The target is a bacterial anti-sigma factor antagonist. Its site consists of two helical stretches, which mix hydrophobic and charged side chains, and the loop that follows the first of them. The binder is a nanobody, numbered sequentially rather than by an antibody scheme. All structures and binding outcomes here come from a predictive model, and none has been measured.

Target sequence: MQQITTGDFQVIDNCLMIRLPEEIDHHGAGIICENADKYLLREDVGNVVFDFENTRFMDSSGIGLIMGRYRKISCFGGRVYAIHVDRQIQKIFRLSGLNKIVEVLES

Starting nanobody: EVQLVESGGGQVETGGSLRLSCQASGSTSKIPIMAWFRQRPGKEREFVATIFIDGGLVTYGSSVKGRFTISRDNAKSTVYLQMNSLKPEDTAVYYCYARRPGRASWGQGTQVTVSS

In the starting model, the binder's P32 and I33 in CDR1 together cover target L41, C75 and F76. Binder F47 and T50 also meet L41, while F52 and L57 in CDR2 lie against target K72. From CDR3, Y97, R99, P101 and A104 together reach target F76 and the stretch from L40 to V45. Every mutation is in the binder, and each mutant is compared with its parent, the best design so far.

What happens with F52W/G55L/A104R, which changes two positions in CDR2 and one in CDR3?

This mutant is expected to be a stronger binder and becomes the parent. F52 touched only target K72, whereas the larger W52 also reaches L40, C75 and F76. L55 rests on target K72 and C75, where glycine had no steady contact. R104 trades a backbone hydrogen bond to target E43 for a salt bridge, and binder L57 slips away from K72. Added hydrophobic burial and charge pairing could both help, but their shares cannot be separated.

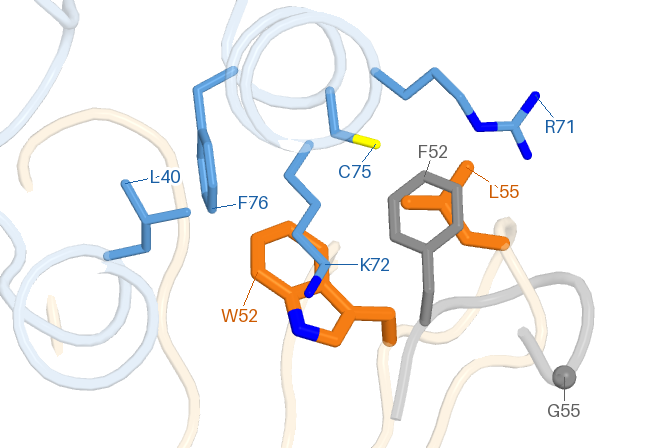
F52W and G55L beside target L40, K72, C75 and F76, with old side chains gray, new ones orange and target residues blue. Only one of the repeated predictions is pictured each time, with dashes for its possible hydrogen bonds; the text counts only contacts that most of the models share.

How does R99K, in CDR3, compare with this parent?

It is a far poorer predicted binder. R99 hydrogen-bonds to the backbone of target L40, R42 and V45 and lies against L41, R42, E43 and F76. With lysine, the model cannot place the nanobody reliably. Since the positive charge is retained, the likely loss is arginine's flat guanidinium group, which can donate hydrogen bonds in several directions where the target helix ends.

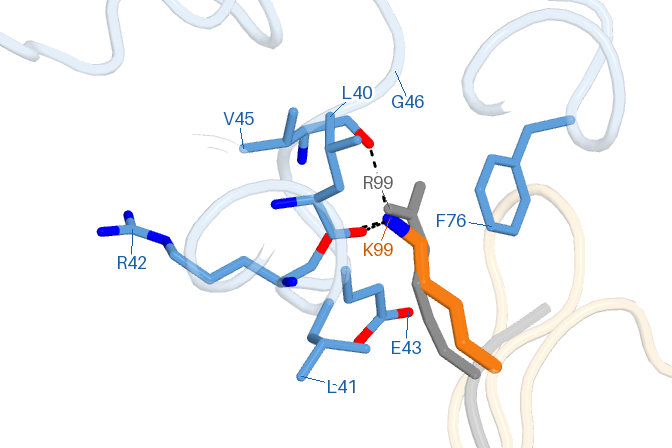
R99K beside target L40, R42, E43 and V45.

What about P32I/D54P/R99K, with a mutation in each CDR?

The calculation strongly disfavors it. In the parent, P32 sits on target C75 and F76 and D54 has no steady partner, while the mutant has no dependable pose to inspect. R99K was damaging enough alone to explain this, so little can be learned about the other two mutations.

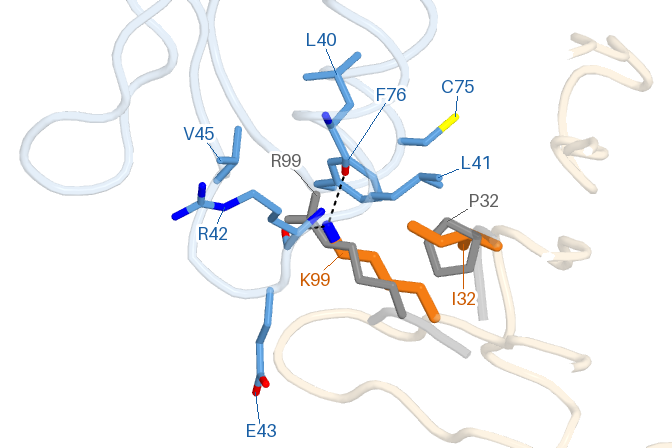
R99K and P32I with target L40, R42, V45, C75 and F76.

How does P32W/Y97I/R99L/P101R, spanning CDR1 and CDR3, fare?

It underperforms badly in silico, and its placement is uncertain. It gives up Y97's hydrogen bond to the backbone of target L41 and both prolines that touched target F76. Leucine's side chain also cannot donate R99's hydrogen bonds. Any of these changes may contribute.

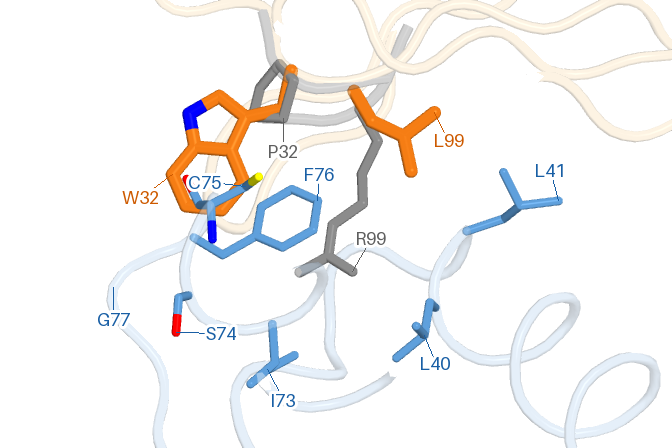
R99L and P32W laid onto the parent's pose, near target L40, L41, C75 and F76.

What does R99V do on its own?

A much weaker binder is expected, and no clear binding arrangement emerges. Valine is short, branched and nonpolar, so it presumably neither reaches the target backbone at L40, R42 and V45 nor satisfies its polar groups.

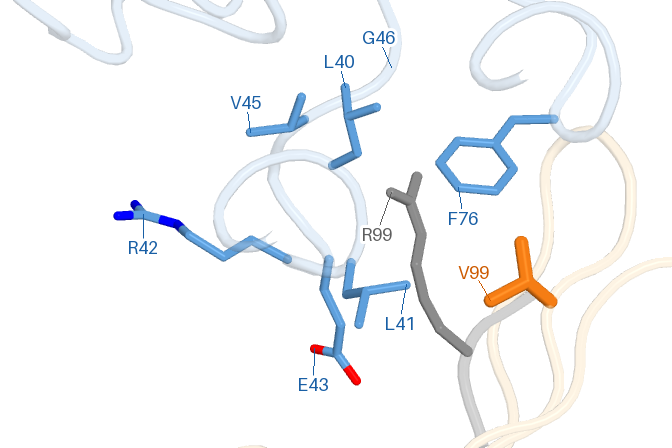
R99V next to target L40, L41, R42 and V45.

Where does Y97V/R99Q/R104K, entirely within CDR3, stand?

It is heavily disfavored by the calculation, which finds no convincing pose. Valine lacks the hydroxyl that Y97 offered target L41, although K104 could in principle still pair with target E43. Glutamine can donate hydrogen bonds but is shorter than arginine and neutral. It may therefore be a poor substitute, though this mutant does not isolate it.

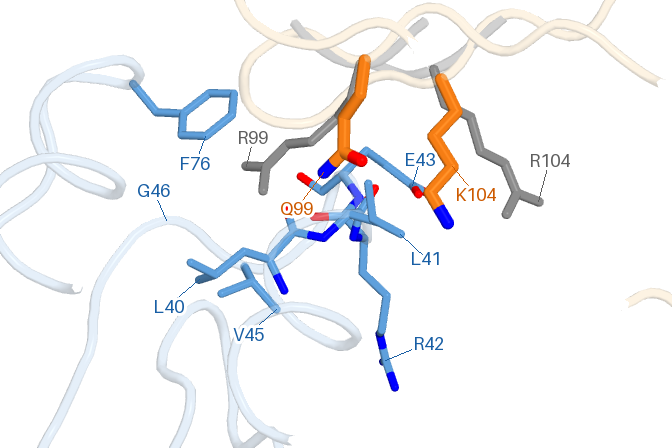
R99Q and R104K superimposed on the parent's pose, with target L40, R42, E43 and V45.

What follows from P32L/L55Q/R99Y/G102A, spread over all three CDRs?

The result is a much poorer predicted binder whose contacts cannot be trusted. The parent's P32 and L55 both touch target C75, while G102 only grazes E43. Replacing R99 is the likeliest cause, since tyrosine's ring and hydroxyl cannot reproduce a guanidinium group, but the other mutations may add to the loss.

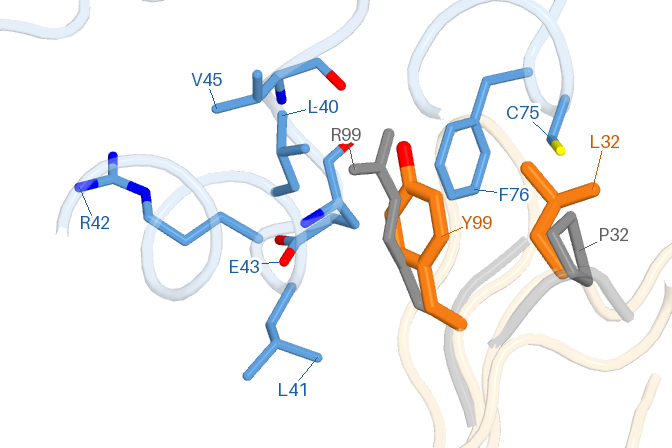
R99Y and P32L placed on the parent's pose, beside target R42, V45, C75 and F76.

How does the single mutation R99N turn out?

It underperforms the parent by a wide margin in silico and yields no reliable complex. Asparagine's amide often bonds to backbone groups, but here it probably falls short of those that arginine reaches at target L40, R42 and V45.

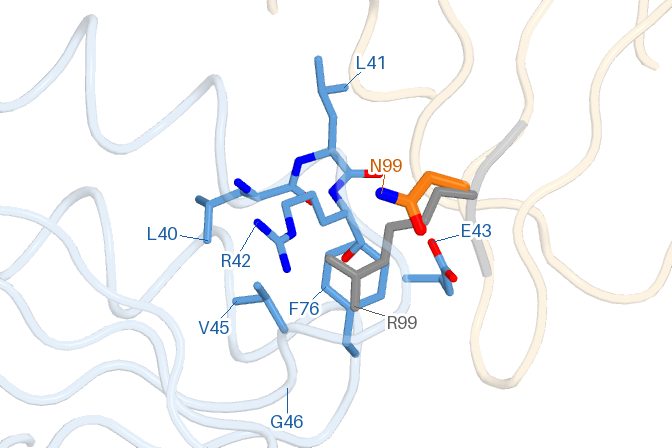
R99N overlaid on the parent's pose, near target L40, R42 and V45.

And R99S, at the same CDR3 position?

This too is expected to be a far weaker binder, with no settled pose. Serine's small hydroxyl side chain seems unable to replace either arginine's hydrogen bonds or its contact with target L41 and F76. Neither polarity nor charge alone appears sufficient here.

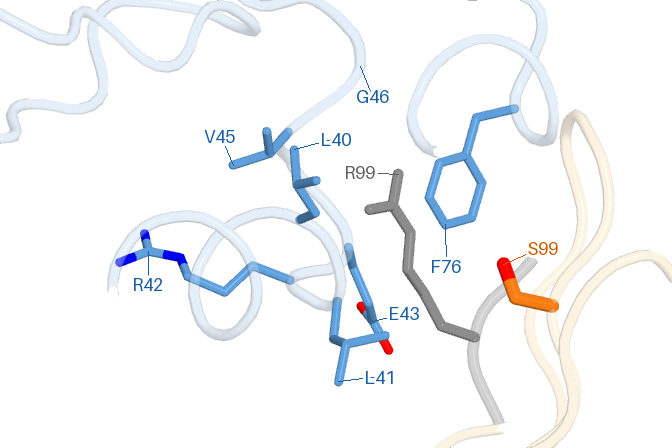
R99S among target L41, R42, V45 and F76.

What is the effect of L57D in CDR2?

The calculation strongly favors it, and it becomes the parent. L57 only brushed target K72, whereas D57 lies against that lysine and forms a salt bridge with it. The gain belongs to this one mutation, and plausibly comes from exchanging an underused hydrophobic group for a complementary charge.

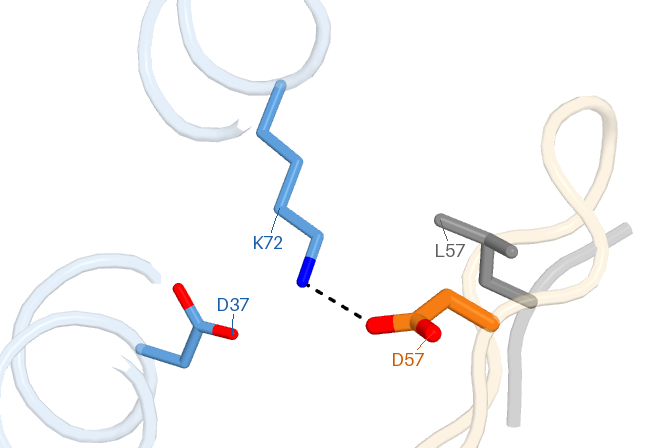
L57D with target D37 and K72.

With D57 in place, how does W52M/L55E/R99W/R104Y perform?

It is a far poorer predicted binder, which the model cannot dock with confidence. The mutations replace the CDR2 side chains covering target K72 and C75, remove the charge paired with target E43, and put a bulky indole where R99 met the backbone. No single one can be assigned the loss.

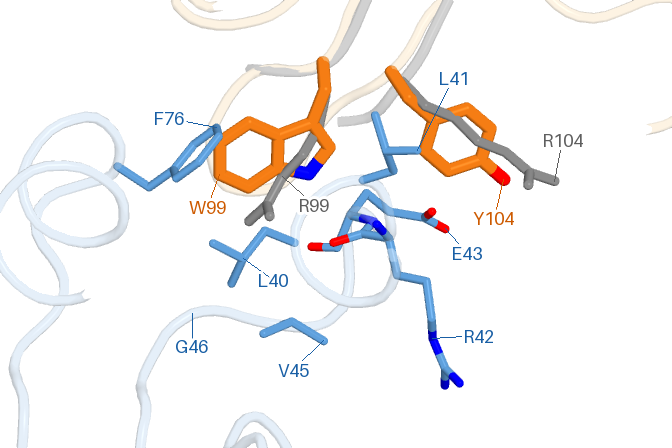
R99W and R104Y laid onto the parent's pose, beside target R42, E43, V45 and F76.

What comes of D57Y/R99F/R103L, in CDR2 and CDR3?

In silico it underperforms severely, leaving the binding geometry unresolved. R103 hardly touched target E43, so the other mutations are likelier causes. Tyrosine cannot keep D57's salt bridge to target K72, and phenylalanine's ring has no donors to replace those of R99.

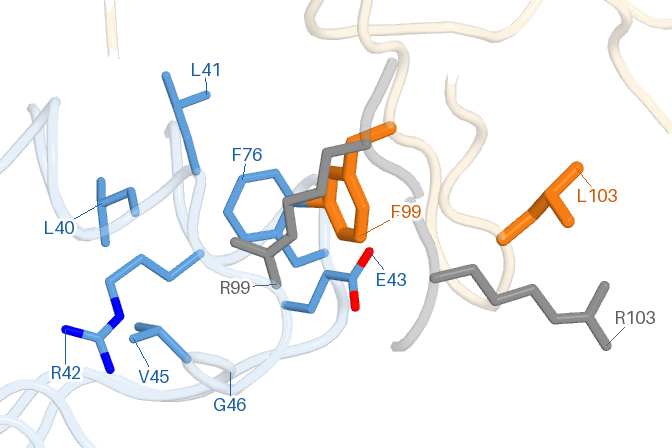
R99F and R103L near target L40, R42, E43 and V45.

How does I33F, in CDR1, measure up?

It is predicted to bind about as well as the parent, which is retained. I33 contacts target L41, and the phenylalanine adds F76. Meanwhile, binder Y97 loses its hydrogen bond to L41, and R99 loses both its contact with L41 and its bond to the R42 backbone. The extra packing may be offset by this disturbance of CDR3.

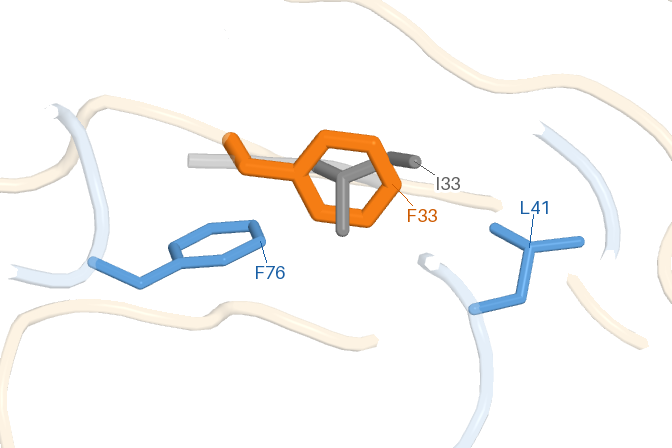
I33F with target L41 and F76.

What does L55Y/D57S/P101S/G102S, split between CDR2 and CDR3, produce?

It is expected to be a weaker binder. Y55 keeps leucine's contacts and adds target R71, including a hydrogen bond to its backbone. However, S57 offers target K72 a hydrogen bond in place of a salt bridge, S101 only skims target F76 where proline rested on it, and R99 loses contact with target L41. S102, like glycine, scarcely meets the target. The lost charge pair and packing probably outweigh whatever tyrosine adds.

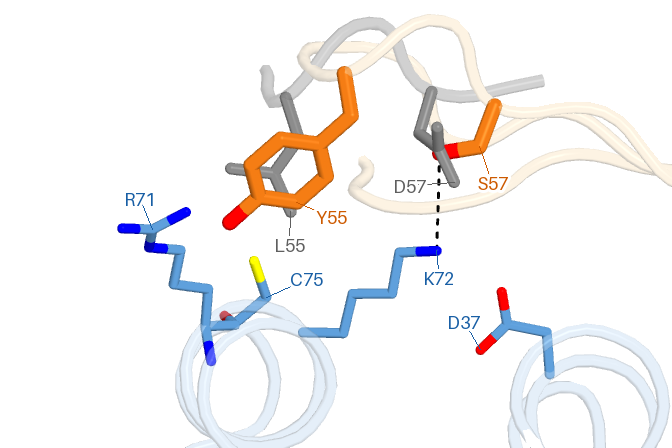
L55Y and D57S beside target D37, R71, K72 and C75.

What about R100M in CDR3?

It outperforms the parent in silico and is carried forward. Both arginine and methionine make only glancing contact with target F76, so the contacts do not explain the improvement.

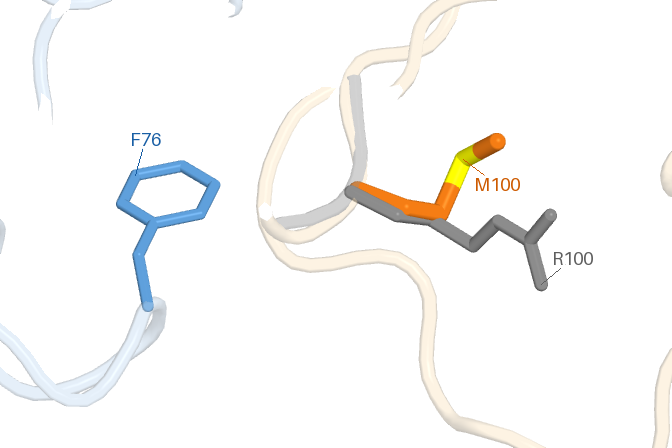
R100M near target F76.

On this new parent, what does D57L do?

The calculation disfavors it, so D57 stays. Restoring leucine removes the salt bridge and leaves target K72 almost untouched. Binder I33 gains contact with target F76, apparently without making up the difference. Aspartate is thus preferred whichever way the exchange is made.

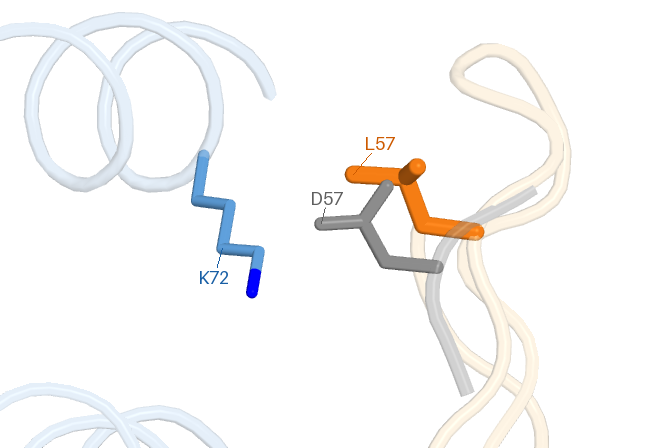
D57L beside target K72.

How does P32V/I33V/G56E/R103S, involving all three CDRs, compare?

It is a better predicted binder and becomes the parent. V32 keeps proline's contacts with target C75 and F76, and V33 keeps isoleucine's with L41. Position 56 still has no steady partner, position 103 still only grazes target E43, and W52 loses contact with C75. The contacts give no clear reason for the gain, and no mutation can be credited individually.

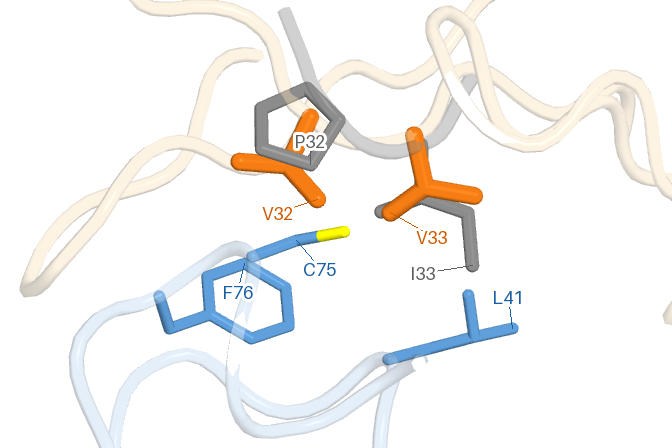
P32V and I33V with target L41, C75 and F76.

What is the outcome of V32L/P101R/S103G, in CDR1 and CDR3?

It underperforms in silico and is set aside. L32 touches target C75 and F76 as valine did, and G103 remains peripheral. R101 keeps contact with F76 and adds a hydrogen bond to the C75 backbone, while W52 regains C75. Losing proline's rigidity might cost more than these additions return, but the contacts themselves do not account for the result.

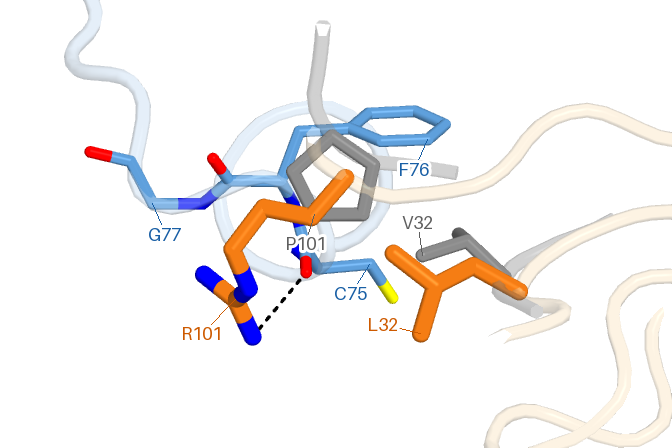
P101R and V32L beside target C75, F76 and G77.

The best design overall carries P32V/I33V/F52W/G55L/G56E/L57D/R100M/R103S/A104R. It is expected to be a far stronger binder than the starting nanobody, and its interface is modelled with confidence.

Final nanobody: EVQLVESGGGQVETGGSLRLSCQASGSTSKIVVMAWFRQRPGKEREFVATIWIDLEDVTYGSSVKGRFTISRDNAKSTVYLQMNSLKPEDTAVYYCYARMPGSRSWGQGTQVTVSS

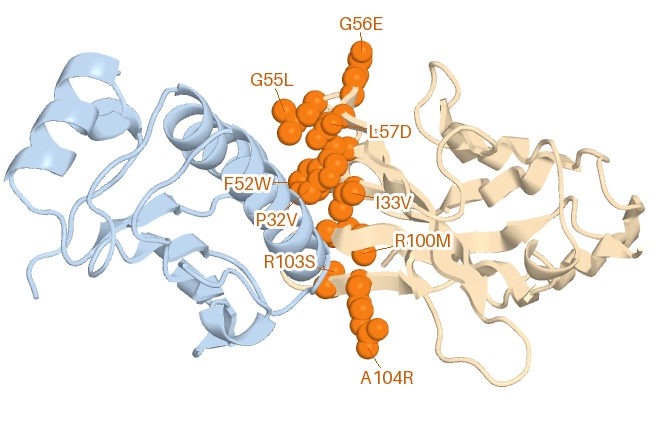
The final complex, with the target pale blue, the binder pale orange and side chains that differ from the start as orange spheres.

For this target, the predictions favor above all an arginine at binder position 99, hydrogen-bonding to the backbone of target L40, R42 and V45. Every mutant lacking it is a far poorer predicted binder, including those changed only to lysine, valine, asparagine or serine. They also favor aspartate at 57, paired with target K72. Arginine at 104 makes a similar pair with target E43, although its benefit is never isolated.

Around these polar contacts, the favored design covers the target's hydrophobic surface. Binder V33, F37, F47, T50 and Y97 surround target L41, with the tyrosine also bonding to its backbone. A large aromatic at 52 spans target L40, K72 and F76, leucine at 55 rests on R71, K72 and C75, and the compact V32 and P101 meet F76. Support for these choices comes mostly from modelled contacts and combined mutations, while methionine at 100 is favored on its own for no evident structural reason. The predictions argue against replacing R99, removing the charge at 57, or assuming that a larger side chain with extra contacts makes a better design.